A helical minibinder against a rhodanese domain-containing protein

A protein surface that mixes oily side chains with charged ones poses a double problem: a partner must displace water from the nonpolar groups without leaving polar ones buried and unpaired. The target here, a rhodanese domain-containing protein from Autobranchia, presents such a surface, mostly helical, with aromatic and aliphatic residues lying among serines, arginines and a lysine.

Target sequence: MAESVTEEASKPGFGMRLAISSIARRFPSARNVSTHWLDQRLHGGQGPQSHSSSVKILDCRAEDEYNISHIEGAVRINYESSPEELLKLAEIDLSRKEPMDVVCYCSVGYRSSLVAEKLHDYVKKSKDAASTNLSVYNLEGSLFKWANENRHMVNIRGETTKFAHPYNAVFGKLLNSELRKS

Starting binder, 94 residues: GEEEIEEELIDIFTKILKLFIFGPPDYMEKIEKLSEEDKQLLEEGTDESLAKFFEKVVEALGPEGPYAEEKKRLKKRIKKLKKKVKKFEKELKQ

The predicted pose of the binder on its target:
Amino acid sequence: MAESVTEEASKPGFGMRLAISSIARRFPSARNVSTHWLDQRLHGGQGPQSHSSSVKILDCRAEDEYNISHIEGAVRINYESSPEELLKLAEIDLSRKEPMDVVCYCSVGYRSSLVAEKLHDYVKKSKDAASTNLSVYNLEGSLFKWANENRHMVNIRGETTKFAHPYNAVFGKLLNSELRKS
Amino acid sequence: GEEEIEEELIDIFTKILKLFIFGPPDYMEKIEKLSEEDKQLLEEGTDESLAKFFEKVVEALGPEGPYAEEKKRLKKRIKKLKKKVKKFEKELKQ
Repeated sequence: MAESVTEEASKPGFGMRLAISSIARRFPSARNVSTHWLDQRLHGGQGPQSHSSSVKILDCRAEDEYNISHIEGAVRINYESSPEELLKLAEIDLSRKEPMDVVCYCSVGYRSSLVAEKLHDYVKKSKDAASTNLSVYNLEGSLFKWANENRHMVNIRGETTKFAHPYNAVFGKLLNSELRKS
Repeated sequence: GEEEIEEELIDIFTKILKLFIFGPPDYMEKIEKLSEEDKQLLEEGTDESLAKFFEKVVEALGPEGPYAEEKKRLKKRIKKLKKKVKKFEKELKQ
């Protein structure tokens, strides 16, 4: 009973679950990782040396959203940019042989699924061996789920914050009210 | 049943999100003028509240301008969805 209640209490609300499902339906070729998976990659790493995949985090939101808070280490990109421009801005070198995971997020996952799909398709069309070492994902539930789960975020000064930009007054309702900051 | 309602909610929400991402900037302004009561429908998150929320969003965007045919089709689908939700809820009470 207690374990079931604990697991249920960590679930996103129905509105957030609906948004996640809607985005997955719209972008069926976009791959997803959970907020838990990313949090473990960022904060749980006592990795064995054979586990060598690096992670690059792309914030696909506007500058004013990023400035309020972002996942620590995230590089802000314009979601409308070409794949070539995105890779350049993110400082991703396709000629590298070492594996790299790219995790894209936005507020709820729509803009970041566009980016993840765009980058995935671009890399898939490349036939050289270096392109097969890049895996591109959308963060399921994106920053709203991350923030609602009280996971680590920073502002532009590098200071820890619980607040996130609500995107707009309507869809910001998917972000817990106590966490909203514009 | 419930699965049919949830599937329609998912598909409609998918299309509404597209309007905000790719629609003109004033679409965002229009939905921000919704009443606080209407905005709370999204946070409440029941089948009924979400169907009503979608109706309020499409009404706020109005019938004319960019994506007019898509908005018209959404309005019809939302009306049918509301009827399905009411029917389902009535059946549960019996």

All structures and effects described here come from computational prediction, and none has been confirmed by experiment. Each step mutates the binder, starting from the best design so far, and is judged against that design.

The first step, L42->V in helix 3, is predicted to be strongly deleterious. The leucine rests against the target's V170, F171, K173 and L174. Valine is shorter and less suited to a helix, so it may fill this space poorly, although the variant cannot be placed reliably enough to tell. L42 stays.

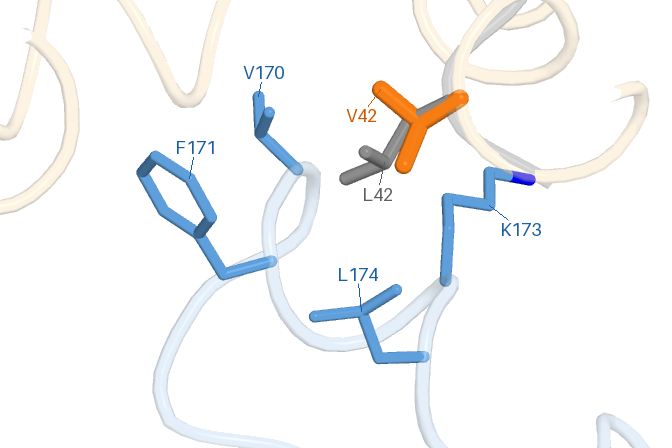
L42->V overlaid on the earlier pose, with the old side chain in gray, the new one in orange, and target V170, F171, K173 and L174 in blue. These views use one predicted model apiece and draw its polar contacts as dashes; some don't hold up in repeat predictions, and the text doesn't count them.

E36->V, in the same helix, gives a predicted loss. The glutamate forms a salt bridge with target K173, whereas valine finds no lasting partner. The missing charge pair is the likely cost, and E36 is retained.

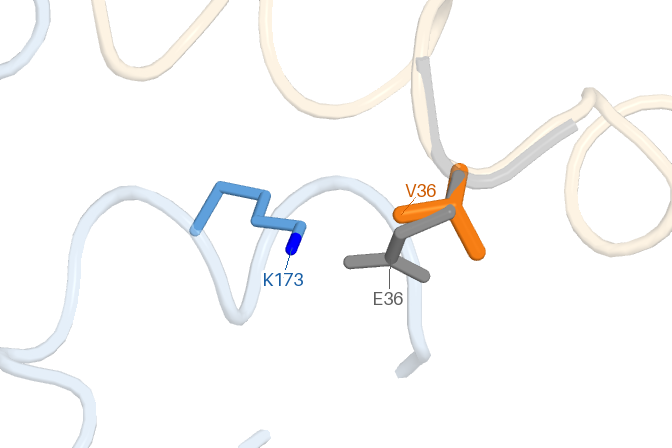
E36->V beside target K173.

Combining F13->D in helix 1 with L34->I in a loop is predicted to be deleterious. The binder's F13 lies against target L18, A19, S22 and F171, while its L34 only grazes target V170. A carboxylate would be costly to bury in the ring's place, but the variant's pose is uncertain and the mutations are not tested apart. Neither is kept.

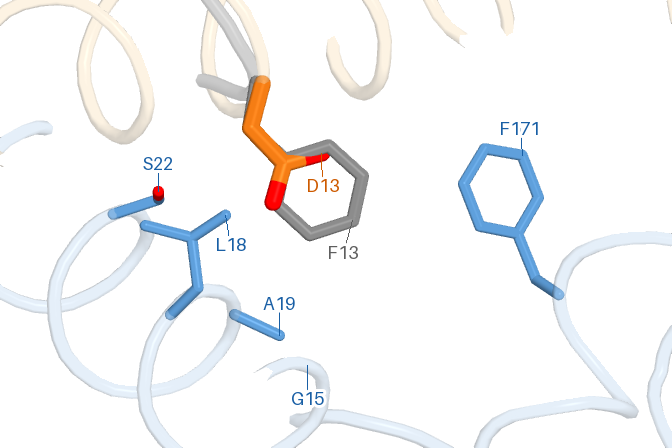
F13->D overlaid on the earlier pose, near target L18, A19, S22 and F171.

F13->K alone brings a large predicted loss. Again no dependable pose emerges. The mostly nonpolar surroundings of the ring seem to suit a positive charge no better than a negative one, and phenylalanine remains.

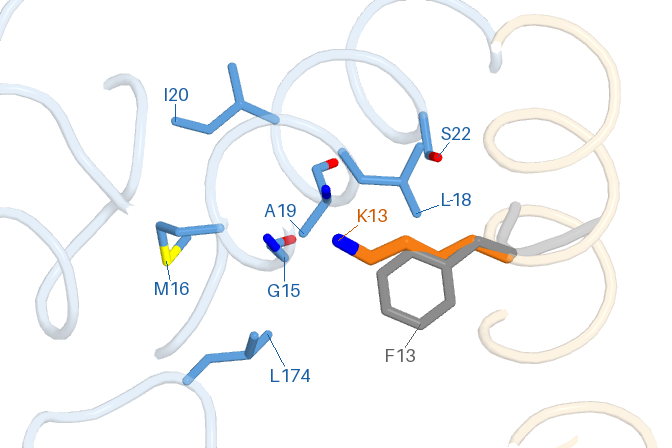
F13->K overlaid on the earlier pose, near target L18, A19, S22 and L174.

Next, F13->L with E36->D yields a predicted loss. Leucine still meets target L18, A19 and S22 but misses F171, and aspartate, a carbon shorter than glutamate, gives up the bridge to target K173. The binder's L50 also parts from target L18. Either mutation could be responsible, and both are set aside.

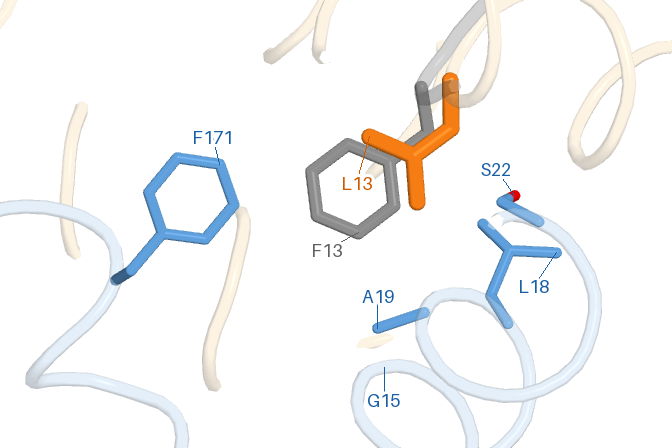
F13->L among target L18, A19, S22 and F171.

L50->M, in helix 4, is predicted to be strongly beneficial. Both side chains touch target F14 and L18, and elsewhere the binder's I21 picks up target Y167. Flexible, unbranched methionine may fit the same patch more closely, though the contacts alone do not explain so large an effect. M50 is carried forward.

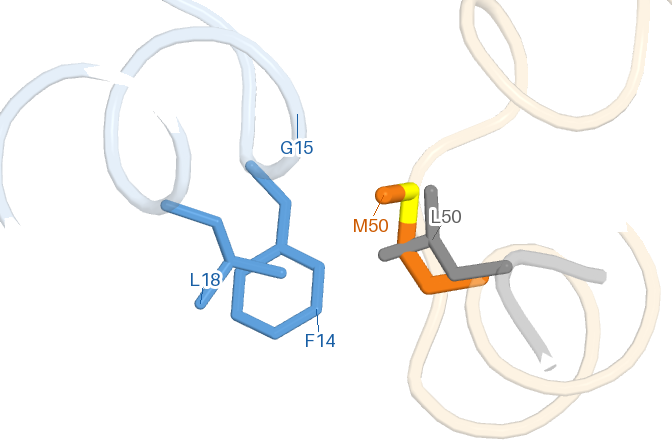
L50->M with target F14, G15 and L18.

F22->M, in helix 1, produces a predicted gain. Where phenylalanine leans on target Y110, methionine reaches both Y110 and Y79. Its pliable chain and polarizable sulfur plausibly suit these aromatic rings. M22 joins M50 in the best design so far.

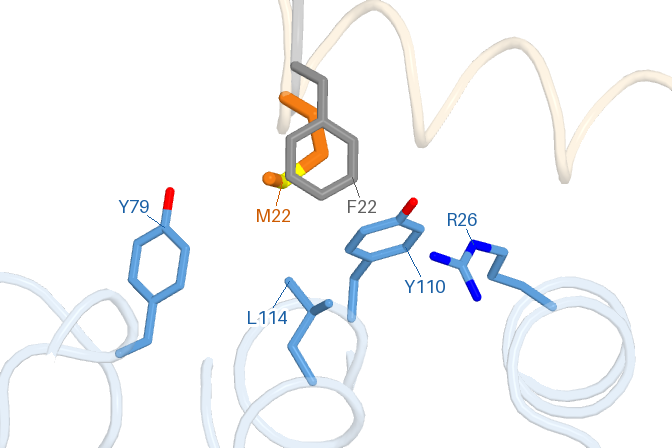
F22->M with target R26, Y79, Y110 and L114.

For F53->M, in helix 4, the prediction is a large loss. Methionine keeps the ring's contact with target V170. Other binder residues add packing, while the binder's F20 leaves target N168. These changes offer no clear cause, though the rigid ring may help brace the binder's helices. F53 stays.

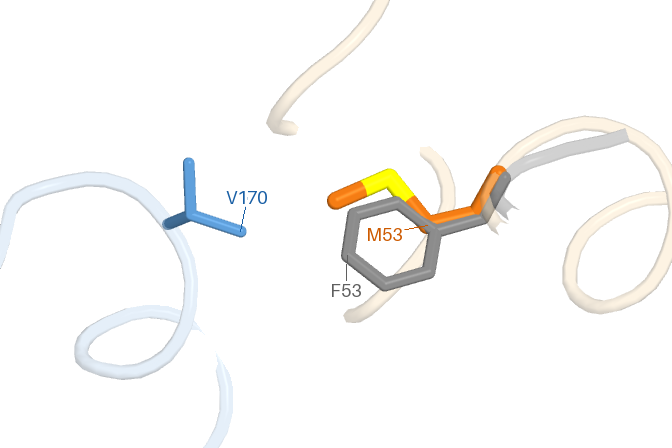
F53->M beside target V170.

F53->Y is predicted to be strongly deleterious. Tyrosine also touches target V170, while the binder's I10 gains target L18 and its L42 loses target K173. A ring alone is apparently insufficient, perhaps because the added hydroxyl lacks room or a hydrogen-bond partner. The mutation is dropped.

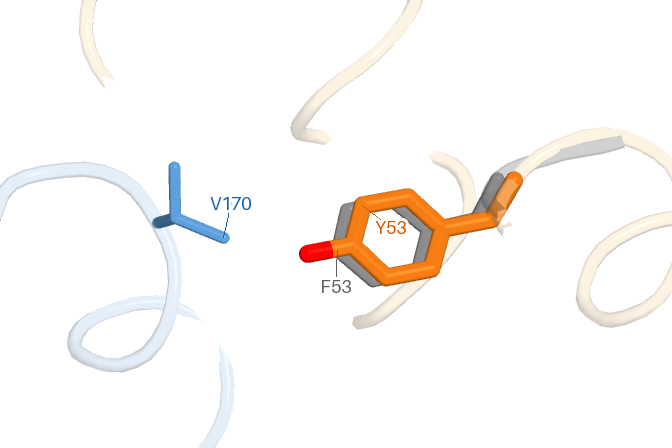
F53->Y beside target V170.

F53->E leads to a large predicted loss. Glutamate trades the packing on target V170 for a salt bridge with K173, and the binder shifts: its L9 leaves target F14 and L18, and its L17 leaves target I23. Fresh contacts from binder I31 and V57 appear not to compensate. Taken together, the variants suggest that this position needs both the shape and the nonpolar character of phenylalanine, which is kept.

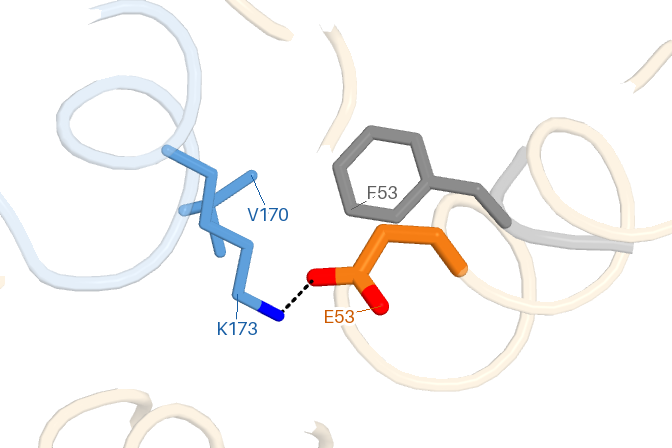
F53->E with target V170 and K173.

Together, I10->V and F13->Y in helix 1 are predicted to be strongly deleterious. Valine preserves the packing on target S21, S22 and R25 and the backbone hydrogen bond to S22, and tyrosine has the same neighbours as phenylalanine. The contacts therefore leave the result unexplained. A buried hydroxyl or a small cavity could each be costly, and neither mutation is adopted.

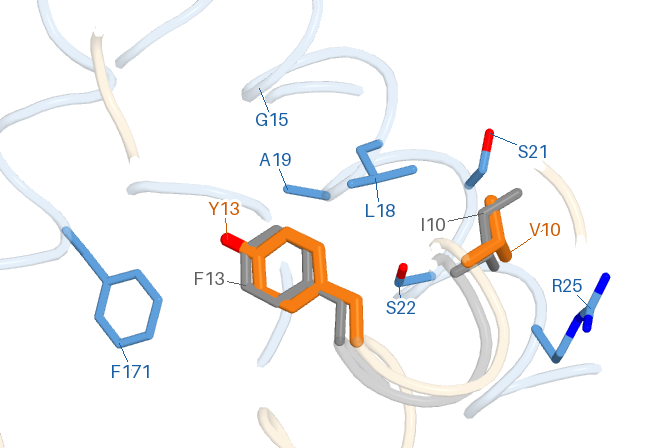
I10->V and F13->Y with target L18, A19, S21, S22, R25 and F171.

I10->S, paired with K39->W in helix 3, gives a large predicted loss. Serine touches and hydrogen-bonds to target S22 but no longer covers S21 or R25. Tryptophan lies on target A169, V170 and K173, as lysine does. Contacts rearrange along helix 1, where the binder's T14 loses its hydrogen bond to the backbone of target S22. Reduced bulk at position 10 is a plausible cause, but tryptophan may contribute, and the pair is discarded.

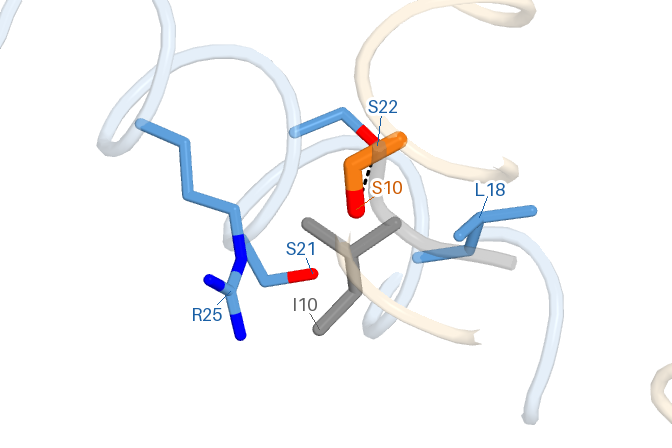
I10->S with target L18, S21, S22 and R25.

K39->D with E43->D, both in helix 3, is predicted to be highly deleterious. D39 forms a salt bridge with target K173 but lacks lysine's packing on target A169 and V170, and D43 loses glutamate's bridge to target R180. The binder's E36 also releases target K173, and its M22 leaves target Y110. Added negative charge seems a poor substitute for reach, even opposite basic residues. K39 and E43 remain.

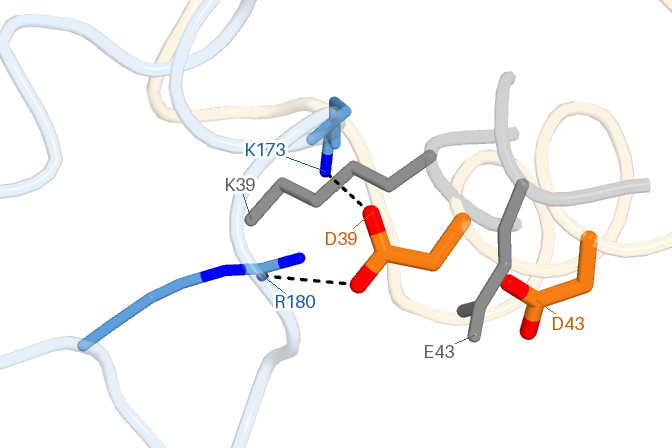
K39->D and E43->D with target K173 and R180, the earlier binder overlaid on the new pose.

F13->H results in a large predicted loss. Histidine stays against target L18, A19 and S22 and adds a hydrogen bond to S22, but loses F171, while the binder's L17 separates from target Y110 and F171. The new bond probably fails to repay the burial of a polar ring, in keeping with the other polar replacements here. F13 is retained.

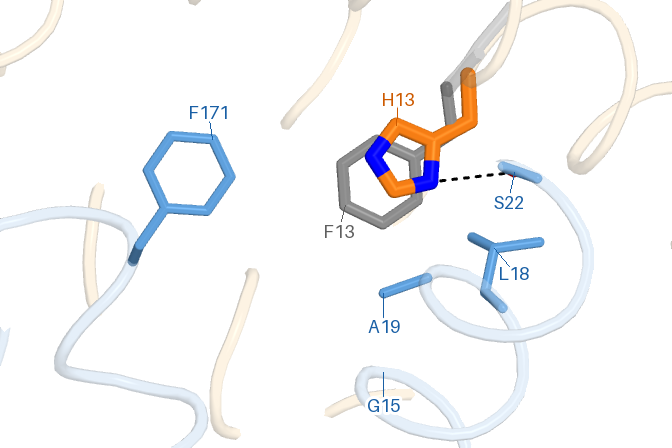
F13->H among target L18, A19, S22 and F171.

I21->F with M22->E, adjacent in helix 1, is predicted to be beneficial. Isoleucine touches only target Y110, whereas phenylalanine spreads across Y110, R111, Y167 and F171. Glutamate gives up target Y79 but stays against Y110, hydrogen-bonds to it and forms a salt bridge with target R26. These additions apparently outweigh the approach of binder K18 to the like-charged R26 and some lost packing, including that of binder F13 on target F171. Neither mutation can be credited alone, and both are kept.

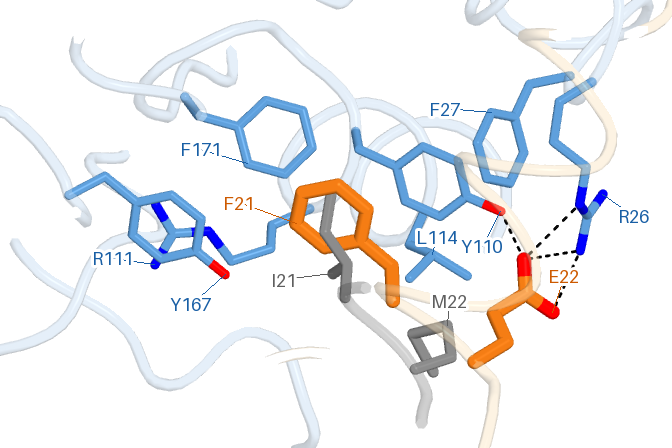
I21->F and M22->E with target R26, Y110, R111, Y167 and F171.

The best design overall differs from the start by I21->F, F22->E and L50->M, which together amount to a large predicted gain, with a confidently modelled interface.

Final binder: GEEEIEEELIDIFTKILKLFFEGPPDYMEKIEKLSEEDKQLLEEGTDESMAKFFEKVVEALGPEGPYAEEKKRLKKRIKKLKKKVKKFEKELKQ

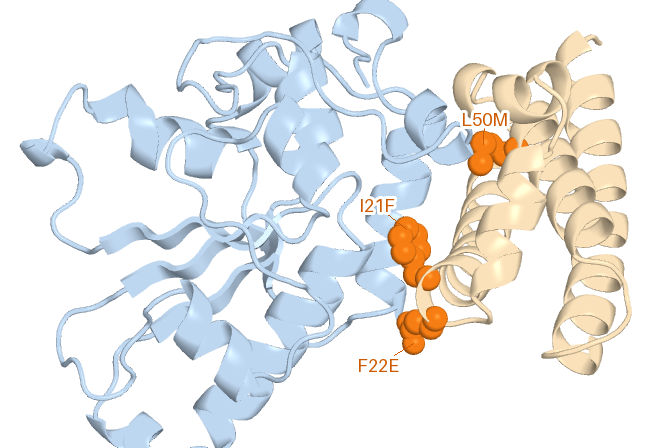
The whole final complex, with the target in pale blue, the binder in pale orange, and the mutated side chains F21, E22 and M50 as orange spheres.

Against this target, the predictions favor a nonpolar centre bordered by long charged side chains. Along the target helix running from F14 to R26, they prefer a binder with isoleucine at 10, phenylalanine at 13 and methionine at 50. Around target V170, they prefer leucine at 42, phenylalanine at 53 and the long chain of lysine at 39. Near target Y110 and R26, the favored combination is phenylalanine at 21 with glutamate at 22, while glutamates at 36 and 43 have the length to reach target K173 and R180.

The predictions argue against polar or charged groups at binder position 13, against even conservative replacements at 53, and against shortening the side chain at 42. Shorter residues at 10, 36, 39 and 43 also look unfavorable, though mostly on the evidence of paired mutations. A new salt bridge or hydrogen bond is not expected to help when it replaces central nonpolar packing.